# Fitting an antibody to a DUF6314 domain-containing protein

This site on a DUF6314 domain-containing protein poses a mixed chemical problem. Its strands and loops set aromatic and aliphatic side chains among charged ones, so a binder must cover greasy surface without stranding polar groups away from water.

Target: MGEFWPVPDVLAYLAGRWHATRSVRDLTGGDEGRFEGVTVFSPLARGGLLSRESGTFTWRGTARPAERTLRFLPGDAPGTADVRFADGRPFHGLDLATGHHVAEHPCAADLYRGEFTVRDADHWRTVWRVGGPAKDLLLTTDYERAGPPVTRTPGP

Starting antibody Fv: VH: EVQLVQSGAEVKKPGESLKISCKGSGYTFTDDPIAWVRQMPGKGLEWMGMIDPDDSDTRYSPSFQGQVTISADKSITTAYLQWSSLKASDTAMYYCAREGRKSFDYADYWGQGTLVTVSS VL: DIVMTQTPLSSPVTLGQPASISCRSSQSLDLLGFFKGLSWLQQRPGQPPRLLIYKISDRASGVPDRFSGSGAGTDFTLKISRVEAEDVGVYYCMQVFDLPYTFGGGTKVEIK

All structures and binding outcomes here come from computer prediction, with nothing measured at the bench. Numbering runs sequentially along each chain rather than by an antibody scheme. Antibody residues are marked heavy or light, and all others belong to the target. Each variant is built on the incumbent, the best design so far.

## 1. Light 34 and 101

Q: Light F34 rests against target R22, F35, F57 and A66, and light Y101 hydrogen-bonds to R64. What follows from F to Y at position 34 with Y to E at position 101?

A: The variant ranks lower and has no reliable pose. A buried hydroxyl or a lost hydrogen bond could be responsible, but the mutations cannot be separated.

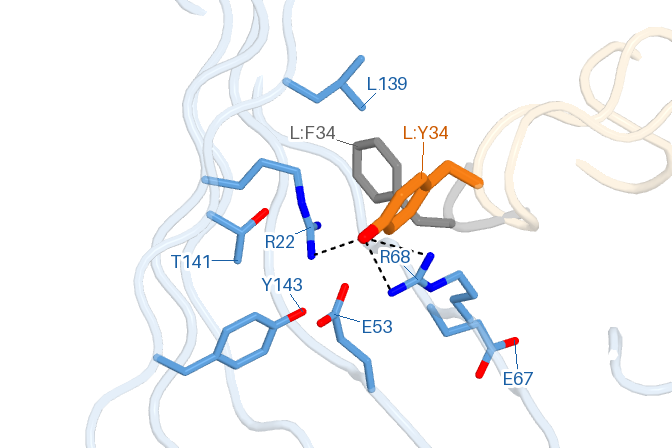
Light F to Y at position 34, old side chain gray and new orange, with target residues including R22, E67 and R68 in blue. These views use one predicted model apiece and draw its polar contacts as dashes; the text follows the consensus of the predictions, so the two can differ.

## 2. Heavy 104 and light 35

Q: Heavy F104 lies against target P65 and A66, and light F35 against F57 and R64. How does F to V at heavy position 104 fare with F to D at light position 35?

A: The pair is predicted to weaken binding, and the pose is uncertain. Removing both rings probably sacrifices useful nonpolar contact.

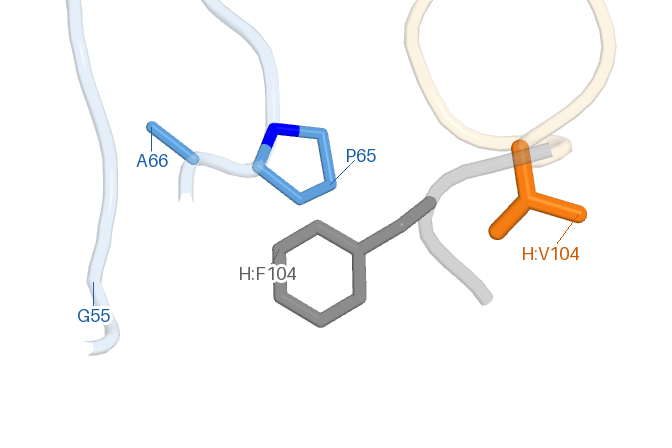
Heavy F to V at position 104, beside target G55, P65 and A66.

## 3. Light 31, 32 and 34

Q: Light L31 grazes target V24 and L137. Light L32 nestles among F91, Y112, W128 and V130, with a backbone hydrogen bond to R68. What if L to I at position 31 and L to D at position 32 join the earlier F to Y at position 34?

A: This ranks far lower, with no dependable pose. A carboxylate among hydrophobic residues is the likeliest cause, since burying charge costs favorable contact with water.

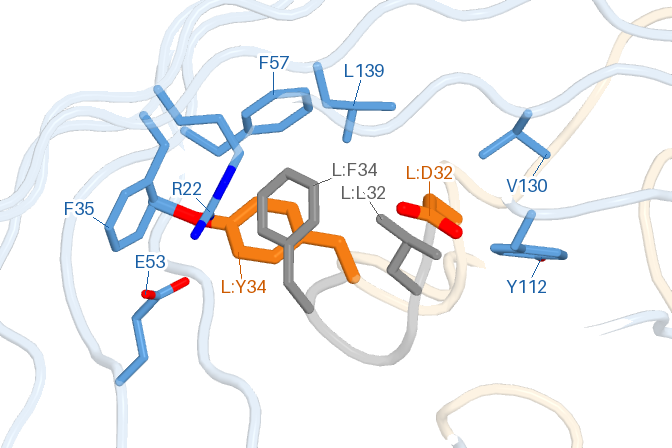
Light F to Y at position 34 and L to D at position 32, with target R22, F57, Y112 and V130.

## 4. Heavy 101 and light 96

Q: Heavy R101 skims target T62 through P65, while light V96 has no consistent partner. What comes of R to L at heavy position 101 and V to S at light position 96?

A: The ranking is about level, so the incumbent stays. The leucine meets T62 and R64, and light Q27 reaches A134, but these contacts bring no evident net benefit.

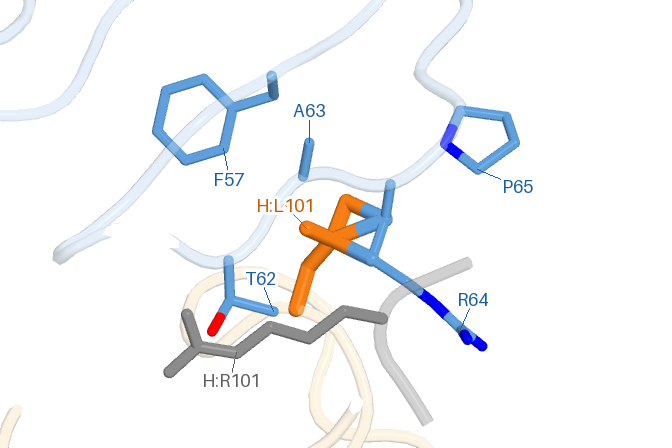
Heavy R to L at position 101 near target T62 and R64, with the old binder overlaid on the new pose.

## 5. Light 28, 97 and 101

Q: Light S28 brushes target D110 and K135, light F97 brushes W59, and light Y101 hydrogen-bonds to R64. What about S to G at position 28, F to V at position 97 and Y to F at position 101?

A: Predicted binding weakens, and no clear pose emerges. Phenylalanine lacks tyrosine's hydrogen-bonding hydroxyl, glycine loosens loops and valine covers less surface, so any of them could contribute.

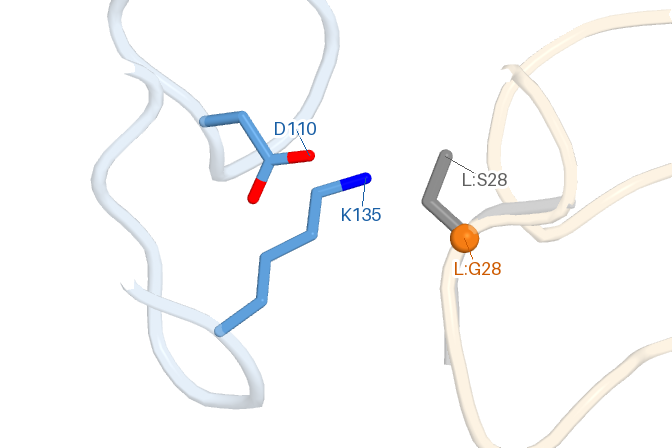
Light S to G at position 28 near target D110 and K135, with the variant overlaid on the earlier pose.

## 6. Light 31, 55 and 96

Q: Light K55 forms a salt bridge with target E67, whereas light L31 and light V96 make little or no contact. How do L to V at position 31, K to S at position 55 and V to K at position 96 compare?

A: The variant ranks lower and cannot be placed reliably. Losing the salt bridge is plausible as a cause, though it is not tested alone.

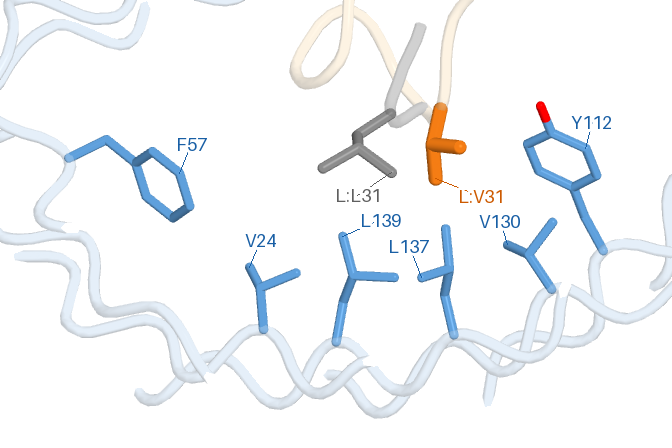
Light L to V at position 31, with target V24, V130 and L137.

## 7. Heavy 101

Q: Heavy R101 still only skims target T62 through P65. What does R to Q at position 101 do alone?

A: Predicted binding is essentially unchanged, and the starting design remains the incumbent. Glutamine just grazes T62 and P65, suggesting that the positive charge matters little.

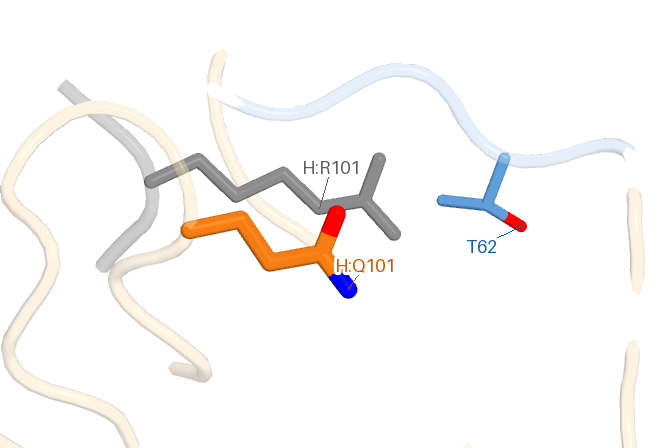
Heavy R to Q at position 101 near target T62, with the old binder overlaid on the new pose.

## 8. Heavy 59 and light 32

Q: Heavy R59 lightly touches target R60 and G61, and light L32 occupies the patch around W128. What follows from R to Q at heavy position 59 with L to D at light position 32?

A: This is predicted to weaken binding greatly, leaving the pose unresolved. Both variants with this aspartate fall steeply, which points to buried charge without isolating it.

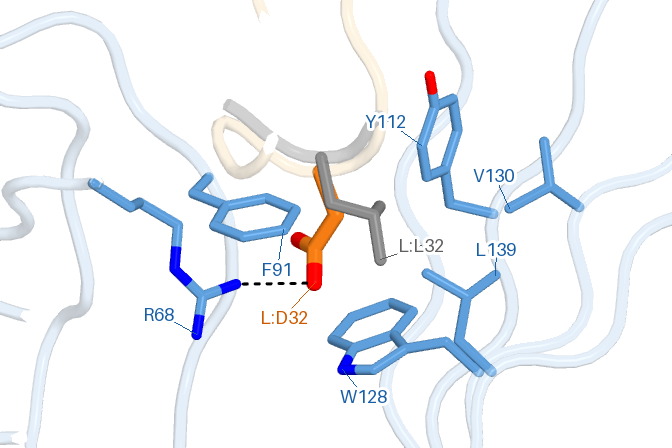
Light L to D at position 32, among target F91, Y112, W128 and V130.

## 9. Light 34

Q: Light F34 contacts target R22, F35, F57 and A66. What happens with F to I at position 34?

A: The variant ranks higher and becomes the incumbent. Isoleucine sits against R22 and R68, its backbone hydrogen-bonds to that of E67, and heavy F104 also gains contact with E67. A side chain more compact than phenylalanine or tyrosine may let the loop settle against this strand.

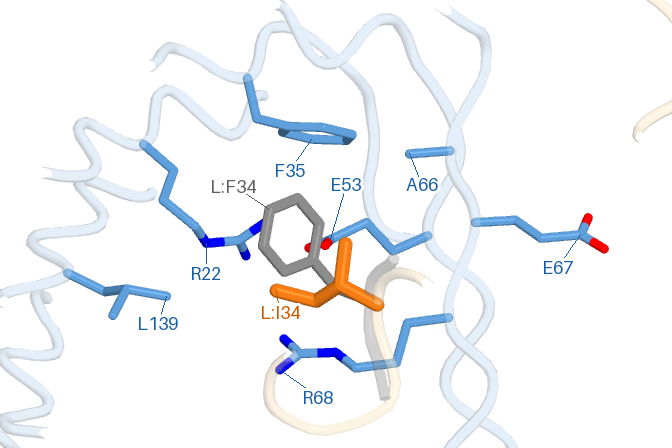
Light F to I at position 34, with target R22, E67 and R68.

## 10. Heavy 101 and 105, light 96

Q: Heavy R101 now grazes target A63 and P65, heavy D105 has no stable contact, and light V96 makes a backbone hydrogen bond to R64. What about R to W at heavy position 101, D to K at heavy position 105 and V to T at light position 96?

A: Together they are predicted to strengthen binding, and all carry forward. Tryptophan lies against T62 and R64, threonine keeps the backbone bond, and lysine finds no steady partner. Heavy Y106 gains a hydrogen bond to R64 and light L31 meets V130 and L137, while light F35 loses contact with R64. The broad ring may help, but leucine reached the same residues without a gain, so credit stays with the group.

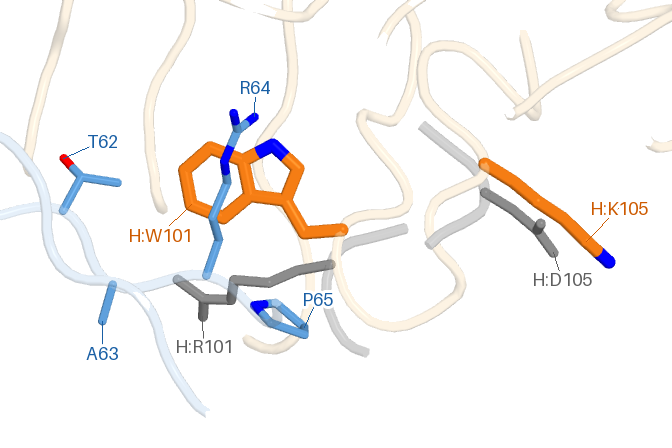
Heavy R to W at position 101 and D to K at position 105, with target T62 through P65.

## 11. Heavy 59 and light 32

Q: Heavy R59 now hydrogen-bonds to target T62 and the R60 backbone. Light L32 contacts F91, Y112, W128 and L139 and retains its bond to R68. What comes of R to K at heavy position 59 and L to I at light position 32?

A: The pair ranks higher, giving a new incumbent. Lysine keeps only the T62 bond, isoleucine keeps leucine's partners, and light D30 gains a hydrogen bond to Y112. Different branching may adjust the loop, though neither mutation is isolated.

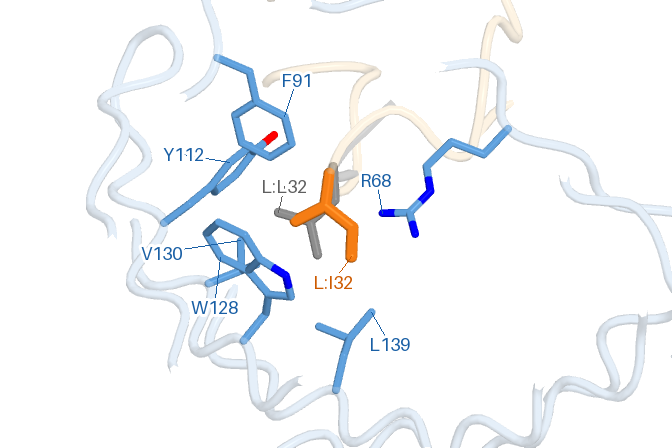
Light L to I at position 32, among target F91, Y112, W128 and L139.

## 12. Light 31 and 35

Q: In this incumbent, light L31 rests on target V130, L137 and L139, and light F35 on F57 and R64. How do L to P at position 31 and F to Y at position 35 fare?

A: They rank far lower, with no trustworthy pose. Proline may distort the loop, or the added hydroxyl may sit poorly beside F57.

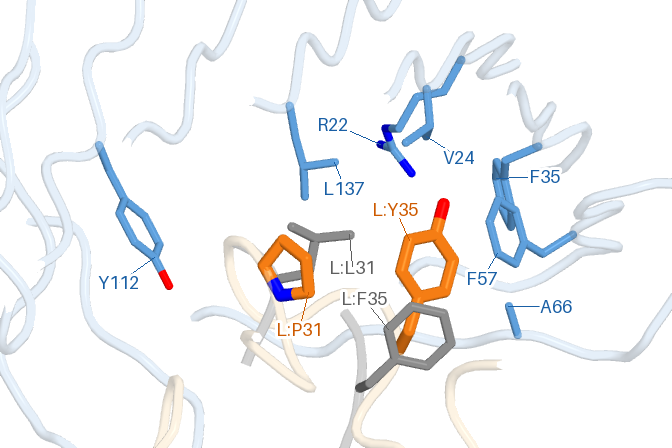
Light L to P at position 31 and F to Y at position 35, with target V24, F57 and L137.

## 13. Light 96

Q: Light T96 makes a backbone hydrogen bond to target R64. What does T to I at position 96 do?

A: This mutation alone is predicted to weaken binding sharply. The bond disappears, and isoleucine scarcely reaches R64. Valine also supported that bond, so extra bulk seems a better explanation than the missing hydroxyl.

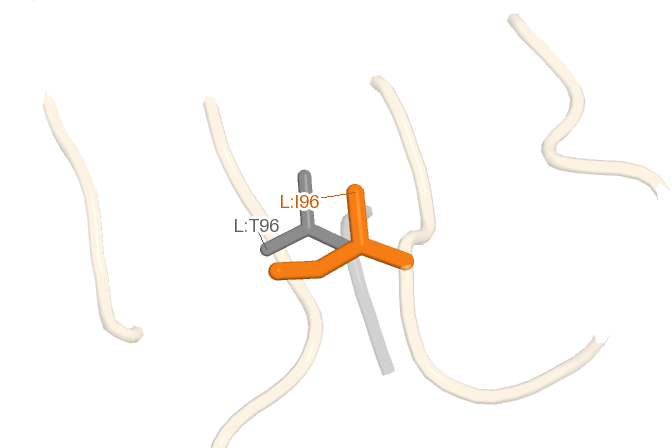
Light T to I at position 96, with no target residue near enough to draw.

## 14. Heavy 57, light 28 and 36

Q: Heavy D57 brushes target G61 and T62, light S28 has a backbone hydrogen bond to K135, and light K36 grazes A86. What follows from D to T at heavy position 57, S to W at light position 28 and K to L at light position 36?

A: The variant ranks far lower. Tryptophan meets V24, W59 and L137, leucine meets F57, and threonine has no steady contact. The pose shifts, however: heavy K59 loses its T62 bond, and heavy W101 leaves T62 and R64. The new hydrophobic contacts may come at the expense of the heavy chain's fit.

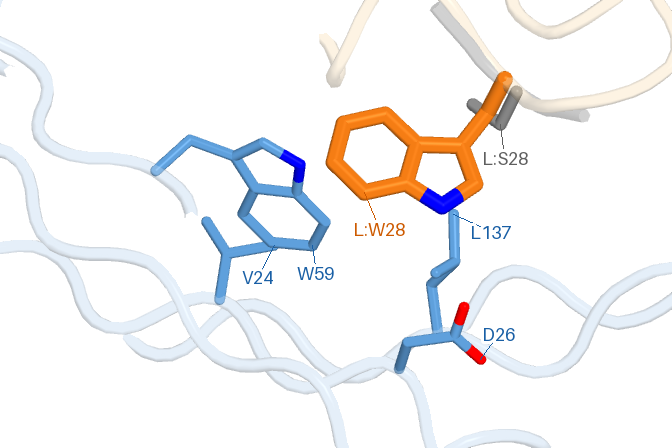
Light S to W at position 28 near target V24, W59 and L137, with the old binder overlaid on the new pose.

## The resulting design

Variant 11 is the overall best and ranks far above the start. It carries heavy K59, W101 and K105, and light I32, I34 and T96.

Final sequence: VH: EVQLVQSGAEVKKPGESLKISCKGSGYTFTDDPIAWVRQMPGKGLEWMGMIDPDDSDTKYSPSFQGQVTISADKSITTAYLQWSSLKASDTAMYYCAREGWKSFKYADYWGQGTLVTVSS VL: DIVMTQTPLSSPVTLGQPASISCRSSQSLDLIGIFKGLSWLQQRPGQPPRLLIYKISDRASGVPDRFSGSGAGTDFTLKISRVEAEDVGVYYCMQTFDLPYTFGGGTKVEIK

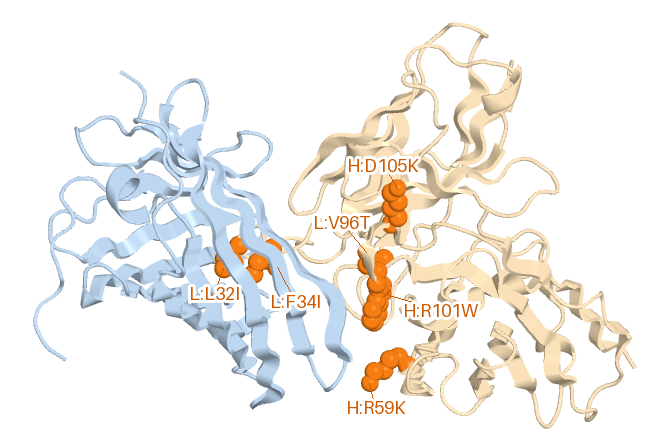
The whole final complex, with the target pale blue, the binder pale orange and side chains changed from the start as orange spheres.

## What this target wants

The predictions favor aliphatic side chains at light 31 and 32 against the patch formed by target F91, Y112, W128, V130, L137 and L139. Nearby, they prefer isoleucine at light 34 and retain phenylalanine at light 35, with light D30 hydrogen-bonding to Y112.

Along target T62 through E67, the favored design lays the rings of heavy W101 and heavy F104, bonds heavy K59 to T62, and pairs light K55 with E67. Target R64 is a hub, hydrogen-bonding with heavy Y106 and light Y101 and making backbone bonds with light T96 and light F97.

The predictions disfavor extra bulk at light 96. With less certainty, because the mutations came in groups, they also argue against aspartate at light 32, proline at light 31, tryptophan at light 28 and stripping the rings from heavy 104 and light 35.